Mutating a minibinder against bacterial S-adenosylmethionine decarboxylase proenzyme

Target sequence: MGKALGRHILLELSGCPYALLNDVEYVRKSLLEAAERAQVTIISDSFNMFNPHGVSGMVIIAESHISIHTWPEYGYAAIDVFTCGDSALPERAVEYLVEAFQPEEYTTYVVKRGILREEIPQAACEIDTRRVSCAG

Starting design, an 80-residue minibinder: GSNSFDFYSSKIEPPRAEALGEHLAMSIVGWGKEMGYSKEEVKAEIELYIEAFKDHFASPEAQKVFEEKMNEVLEKAFNQ

Modelled complex:
Amino acid sequence: MGKALGRHILLELSGCPYALLNDVEYVRKSLLEAAERAQVTIISDSFNMFNPHGVSGMVIIAESHISIHTWPEYGYAAIDVFTCGDSALPERAVEYLVEAFQPEEYTTYVVKRGILREEIPQAACEIDTRRVSCAG
Amino acid sequence: GSNSFDFYSSKIEPPRAEALGEHLAMSIVGWGKEMGYSKEEVKAEIELYIEAFKDHFASPEAQKVFEEKMNEVLEKAFNQ
């Protein structure tokens, strides 16, 4: 029942509009909303804009985090959603972020983690790549 | 599709490996420091992810770039 202590979903987005990835306030707002959708408790956040382009940021949640780096010049973003406990819904964060950043394609890597430091970490990586556009 | 950042290839090419490695390492380091993890504990986490991704790179060069970037981030964060 409570053996799988955490899930780390890595989300790569390709073909995103430049303006969305280069807007620090939009990126921050999107990650905060994603955290709400994941039904986790937000503790703090920190976001920075790089010159001439690019955003990085992290939302600290209870016993975990959601973070992002964007490369607007490539239409690319890398995101990770790390949640703990049975009540968290990290997939809902992923679903929202895909909607928010409007990629042409995205890939997820699901890594199952024990977050107890007494255990030797074991990871299994599953990859799921999906095209977002249904109409082309 | 020949852009190194699109997903036509099922394997990660070097420029994307570098970007993903940087992001993942920054995430692991940032959260690890927030939780009070030592450099050795963060390094162990990084090595776990290097192993988890070993079969997803397009070439040994892509894997090397991923590993080198992650270790670079780790070293900068703890050696100032």

Every structure and binding effect here is a computed estimate, not a measurement.

1. What does F53V do to the starting design's binding? It is predicted to weaken it, so the start remains the running best. Phe53, in the binder's second helix, rests against the target's Leu10 and Tyr109. Valine reaches only Tyr109, which suggests that it is too short to cover this hydrophobic patch.

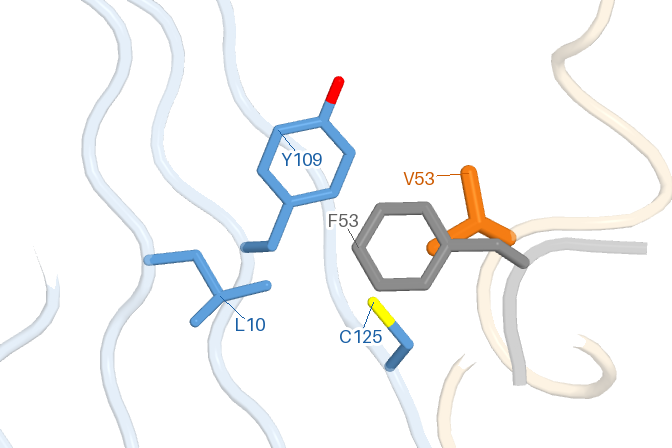
F53V with the target's Leu10, Tyr109 and Cys125; in close-ups the old side chain is gray, the new one orange and target residues blue. Dashes in these pictures mark polar contacts in a single prediction; a bond that most other predictions lack is treated as absent in the text.

2. What's the binding verdict on W31Y? Unfavorable: weaker predicted binding. Trp31, in the first helix, lies against the target's Ile60, Glu63, Ser64 and His65. Tyrosine trades Glu63 for Met58, and the binder shifts, pulling its loop residue Phe7 off the target's Ser14, Glu105 and Tyr106. The broader tryptophan ring probably fits better.

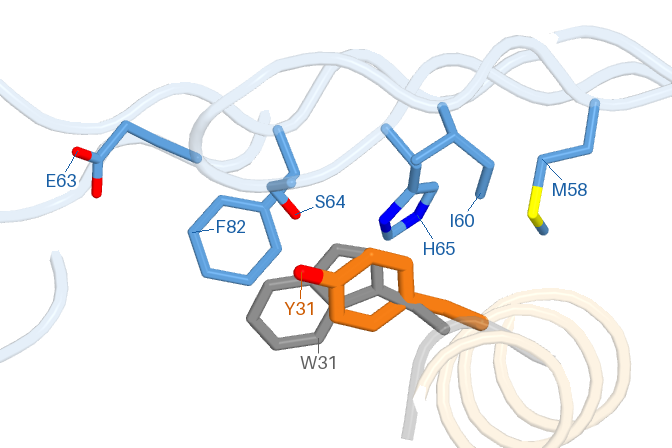
W31Y with the target's Met58, Ile60, Glu63, Ser64 and His65.

3. If I introduce L24Y, does binding go down? Yes, it is predicted to drop sharply. Leu24, in the first helix, touches the target's Leu10. Tyrosine keeps that contact and reaches the target's Asp80, but the binder moves and its Phe7 again loses contacts. The ring is probably too bulky here.

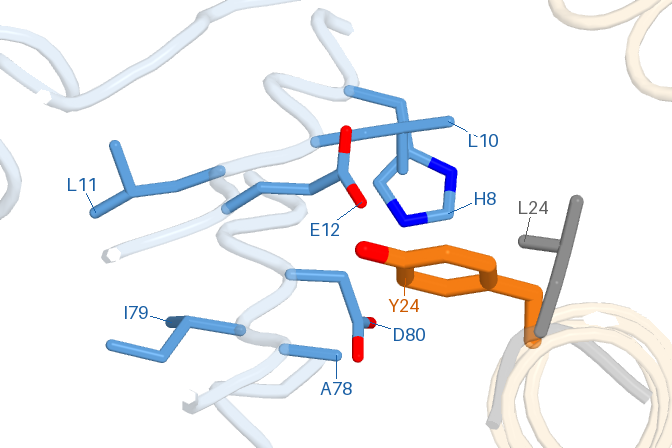
L24Y with the target's His8, Leu10 and Asp80.

4. What effect does L20A have on binding? It is predicted to impair it severely. Leu20, in the first helix, sits against the target's Glu12. With alanine, the binder cannot be placed reliably, so there are no new contacts to compare. Leucine's nonpolar bulk may be needed to seat the helix.

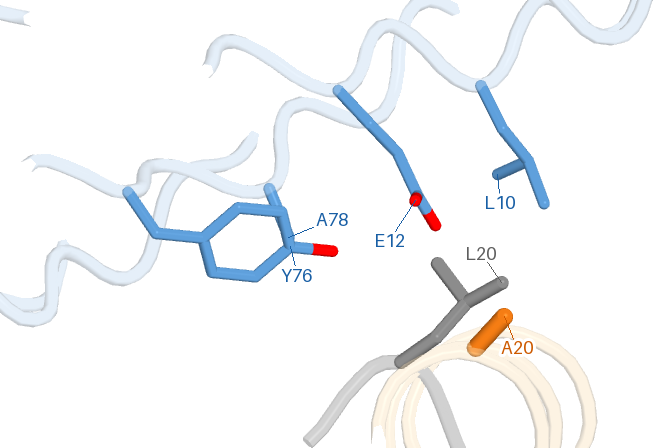
L20A with the target's Leu10, Glu12, Tyr76 and Ala78.

5. True or false: with L24I, the binder no longer binds as well as the running best? True, it is predicted to bind less well. Isoleucine touches the target's Leu10 as leucine does, yet the binder shifts and its Phe7 loses contacts. The two are the same size, so shape is the likely cause: isoleucine branches closer to the backbone.

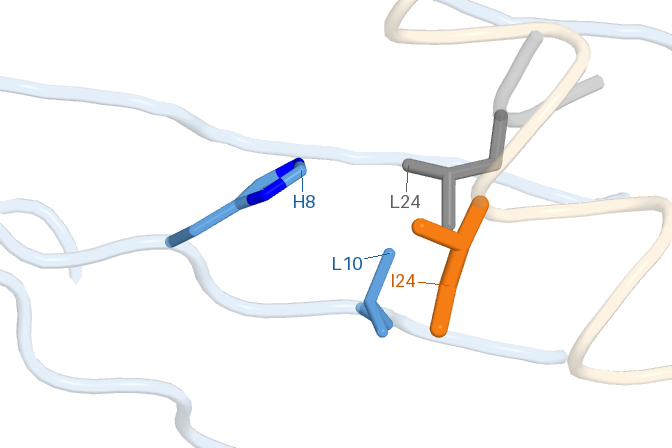
L24I with the target's His8 and Leu10.

6. Does I12K reduce binding? Yes, the prediction is that it does. The binder's Ile12, in the loop before the first helix, only grazes the target's Tyr109. Lysine brushes the target's Tyr74 instead, while the binder moves and its Phe7 loses contacts. A charged side chain may settle this loop differently, though such faint contacts explain little.

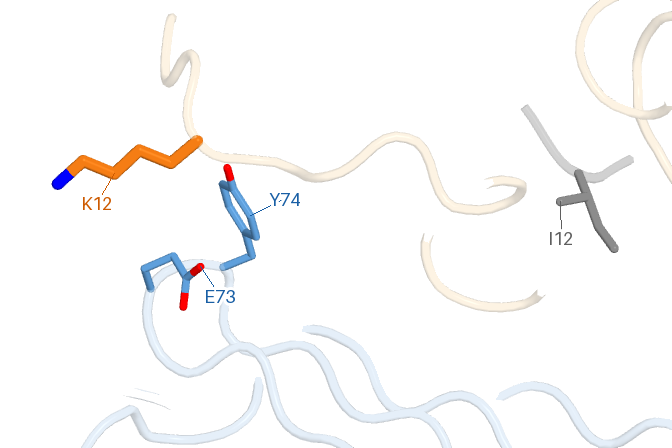
I12K with the target's Glu73 and Tyr74, the old binder laid onto the new pose.

7. What does R16Y do to binding? It is predicted to weaken it greatly. Arg16, in the first helix, forms a salt bridge with the target's Glu12, hydrogen-bonds to its Tyr109 and leans on its Tyr76. Tyrosine finds no lasting partner, and the binder shifts. The acidic Glu12 appears to need a positive charge opposite it.

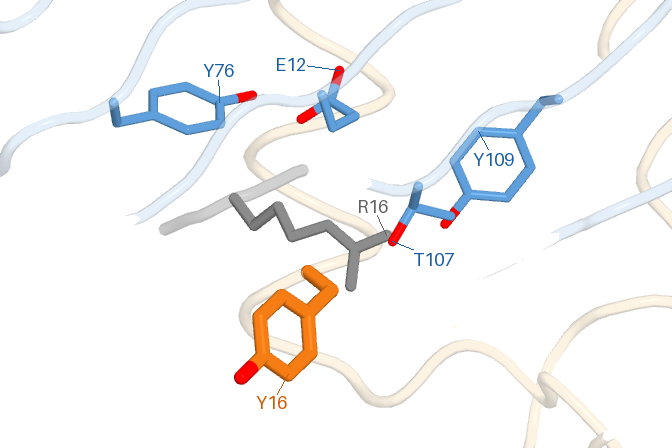
R16Y with the target's Glu12, Tyr76 and Tyr109.

8. What's the binding verdict on E45M? Unfavorable: much weaker predicted binding. Glu45, in the second helix, forms a salt bridge with the target's Arg113. Neutral methionine makes no stable contact, and the binder's Tyr49 also loses its hydrogen bond to Arg113. The negative charge may hold that arginine in position for both interactions.

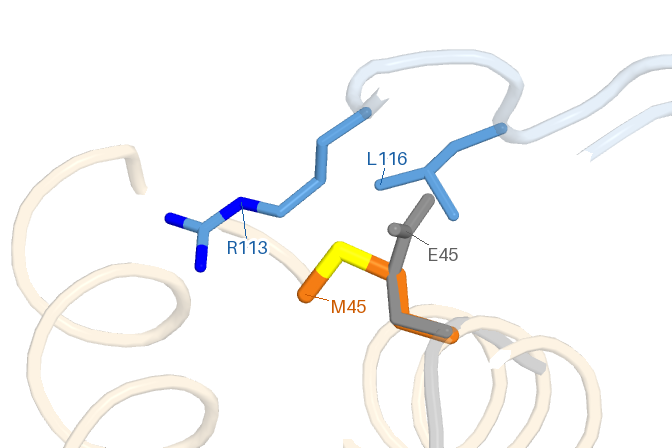
E45M with the target's Arg113 and Leu116, the old binder laid onto the new pose.

9. If I introduce H23T, does binding go down? Yes, it falls steeply in the prediction. His23, in the first helix, nestles against the target's Ser67, Ile68, His69, Ala78 and Ile79, and hydrogen-bonds to His69 and Asp80. Threonine touches only the target's Trp71 and Ala78, and the binder moves. It seems too short to fill the site or reach those polar partners.

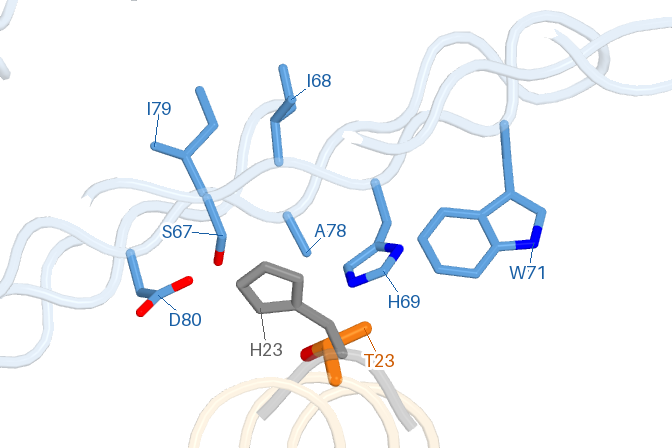
H23T with the target's Ser67, His69, Trp71, Ala78 and Asp80.

10. What effect does L24Q have on binding? It is predicted to impair it heavily. Glutamine still meets the target's Leu10, and the few changes elsewhere hardly account for the loss. Placing a polar amide against a hydrophobic side chain is probably costly. With steps 3 and 5, this suggests that leucine's size, shape and nonpolar character all matter.

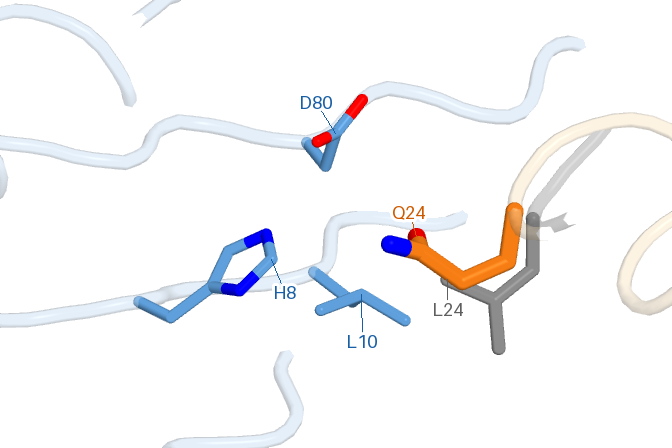
L24Q with the target's His8, Leu10 and Asp80.

11. True or false: with R16I, the binder no longer binds as well as the running best? True, it is predicted to bind far less well. Isoleucine loses arginine's links to the target's Glu12, Tyr76 and Tyr109, and the binder shifts. It fares as poorly as tyrosine, which supports a need for a long, positively charged side chain.

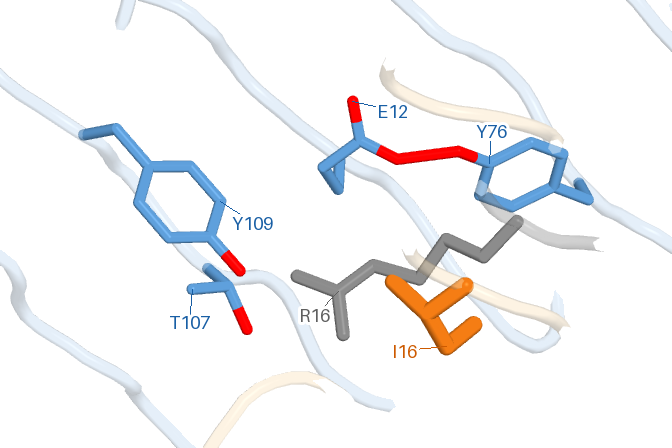
R16I with the target's Glu12, Tyr76 and Tyr109.

12. Does L20P reduce binding? Yes, by a large predicted margin. As with alanine, no dependable bound arrangement emerges. Both substitutes remove the bulk that leucine sets against the target's Glu12, which is the likely shared cause. Proline also lacks a backbone NH and may disrupt the first helix.

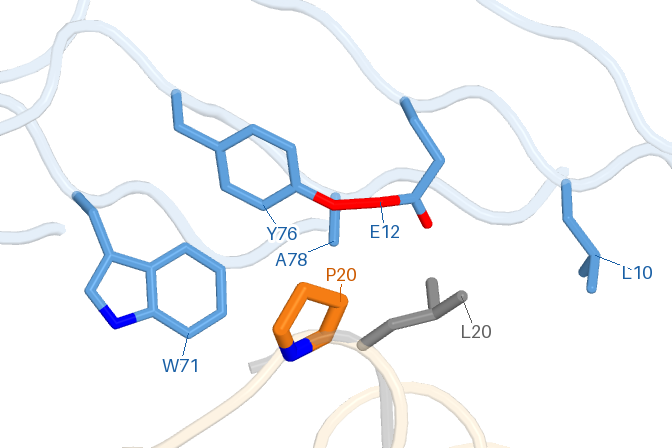
L20P with the target's Leu10, Glu12, Trp71 and Tyr76.

13. What does V42Y do to binding? It is predicted to weaken it. Neither valine nor tyrosine at this second-helix position keeps contact with the target, yet the binder shifts and its Phe7 loses contacts. The interface offers no direct explanation; the larger ring may disturb the binder's own packing.

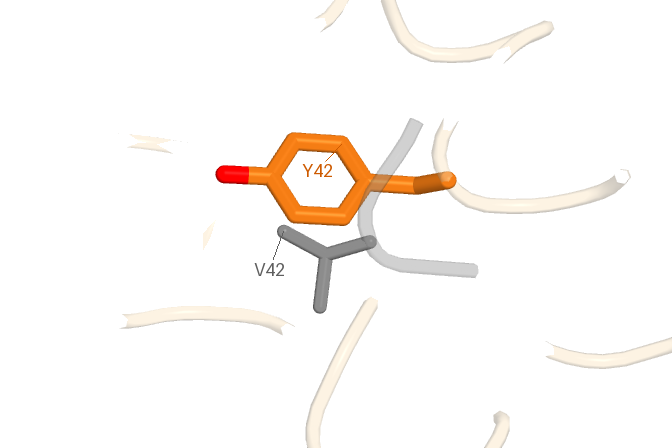
V42Y, with no target residue close enough to be drawn.

14. What's the binding verdict on I12L? Favorable: stronger predicted binding, and this design becomes the running best. Where isoleucine skims the target's Tyr109, leucine skims both Tyr109 and the target's Glu12. These contacts are too light to explain the gain well. Unlike lysine, leucine keeps the position nonpolar, and its shape may suit the loop better.

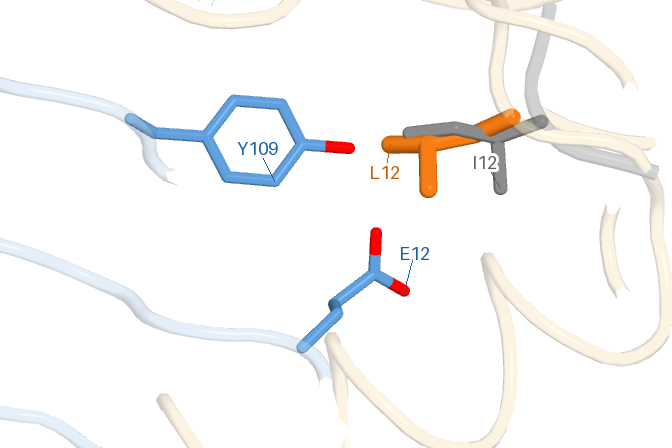
I12L with the target's Glu12 and Tyr109.

15. If I add D6N, does binding go down? No, it is predicted to hold steady, and the mutation is not kept. Neither aspartate nor asparagine at this loop position engages the target consistently, so the charge seems to matter little.

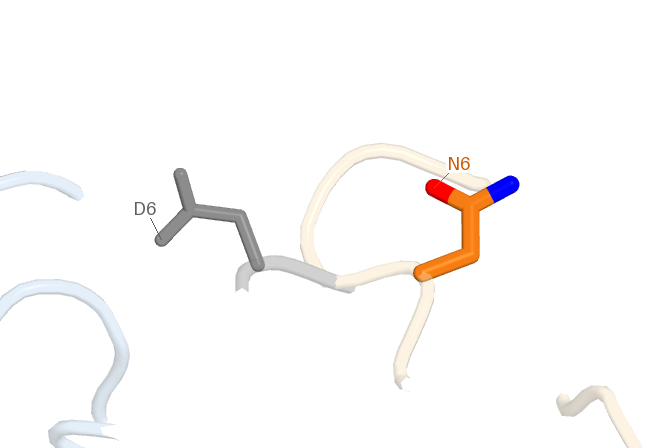
D6N, the old binder laid onto the new pose, with no target residue close enough to be drawn.

16. What effect does A52I have on binding? It is predicted to enhance it, making I12L+A52I the running best. Ala52, in the second helix, touches only the target's Ile127, whereas isoleucine also reaches Val111 and Cys125. The larger side chain probably fills spare room in this hydrophobic patch. The binder's Phe7 also trades the target's Tyr76 for Arg131.

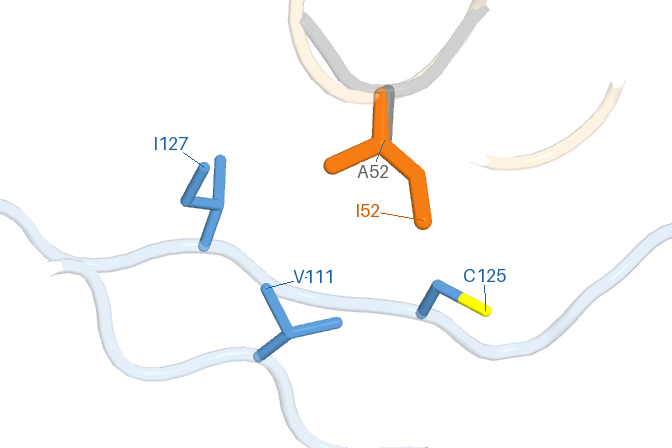
A52I with the target's Val111, Cys125 and Ile127.

17. True or false: with F7V, the binder no longer binds as well as the running best? False; it is predicted to bind about as well, and Phe7 stays. Both side chains touch the target's Glu12, Ser14, Glu105 and Tyr106. Valine gives up Arg131 for Leu13 and Tyr76, and its backbone hydrogen bond moves from the target's Arg131 to Thr107. The loop seems able to adjust without an aromatic ring here.

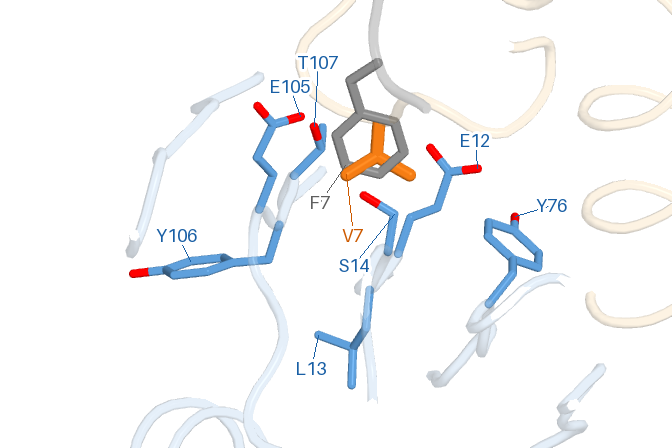
F7V with the target's Glu12, Ser14, Glu105, Tyr106 and Thr107.

18. Does E45D reduce binding? No, predicted binding holds, and Glu45 stays. Aspartate preserves the salt bridge with the target's Arg113 and adds one with Arg117, to no net benefit. Set beside methionine in step 8, this suggests that negative charge matters more than length.

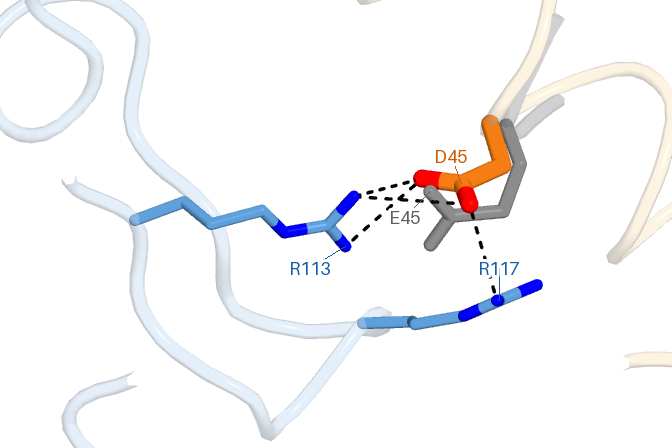
E45D with the target's Arg113 and Arg117.

19. What does I52L do to binding? Nothing notable in the prediction, so Ile52 stays. Leucine lets go of the target's Ile127 but still covers Val111 and Cys125, which isoleucine gained in step 16. A mid-sized hydrophobic side chain of either shape seems sufficient.

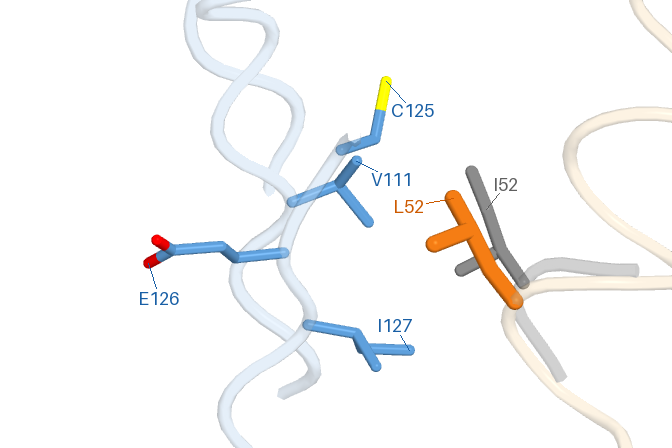
I52L with the target's Val111, Cys125 and Ile127.

The best design overall is I12L+A52I, with a confidently modelled interface and far better predicted binding than the start.

Final sequence: GSNSFDFYSSKLEPPRAEALGEHLAMSIVGWGKEMGYSKEEVKAEIELYIEIFKDHFASPEAQKVFEEKMNEVLEKAFNQ

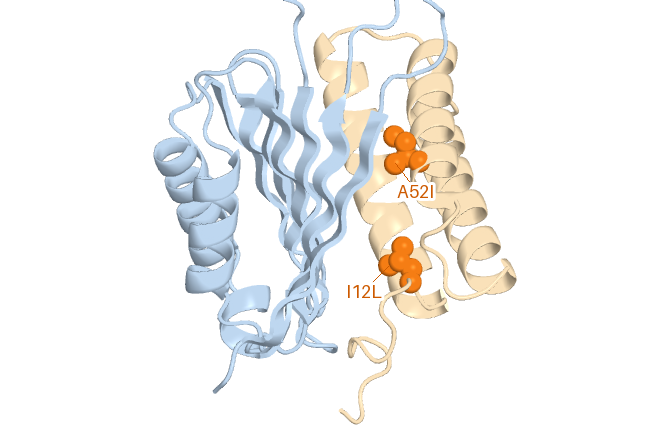
The whole final complex, with the target pale blue, the binder pale orange and the side chains that differ from the start as orange spheres.

Against this target, the predictions favor a first helix that closely matches the target's strands. Binder Arg16 supplies a positive charge for target Glu12, and binder His23 combines packing with hydrogen bonds to target His69 and Asp80. Positions 20 and 24 do best with leucine, and position 31 with the broad ring of tryptophan.

On the second helix, they favor an acid at position 45 facing target Arg113, isoleucine or leucine at 52 against target Val111 and Cys125, and phenylalanine at 53 over target Leu10 and Tyr109. In the opening loop, leucine is preferred at 12, while positions 6 and 7 tolerate the substitutes tried. The binder's Ser27 and Tyr49 also make hydrogen bonds in the model, but their importance is untested.

The predictions argue against removing the charge at 16 or 45, shrinking 20, 23, 31 or 53, and putting proline at 20. They also disfavor a bulky, polar or beta-branched replacement at 24, lysine at 12, and tyrosine at 42, even though that position makes no lasting contact with the target.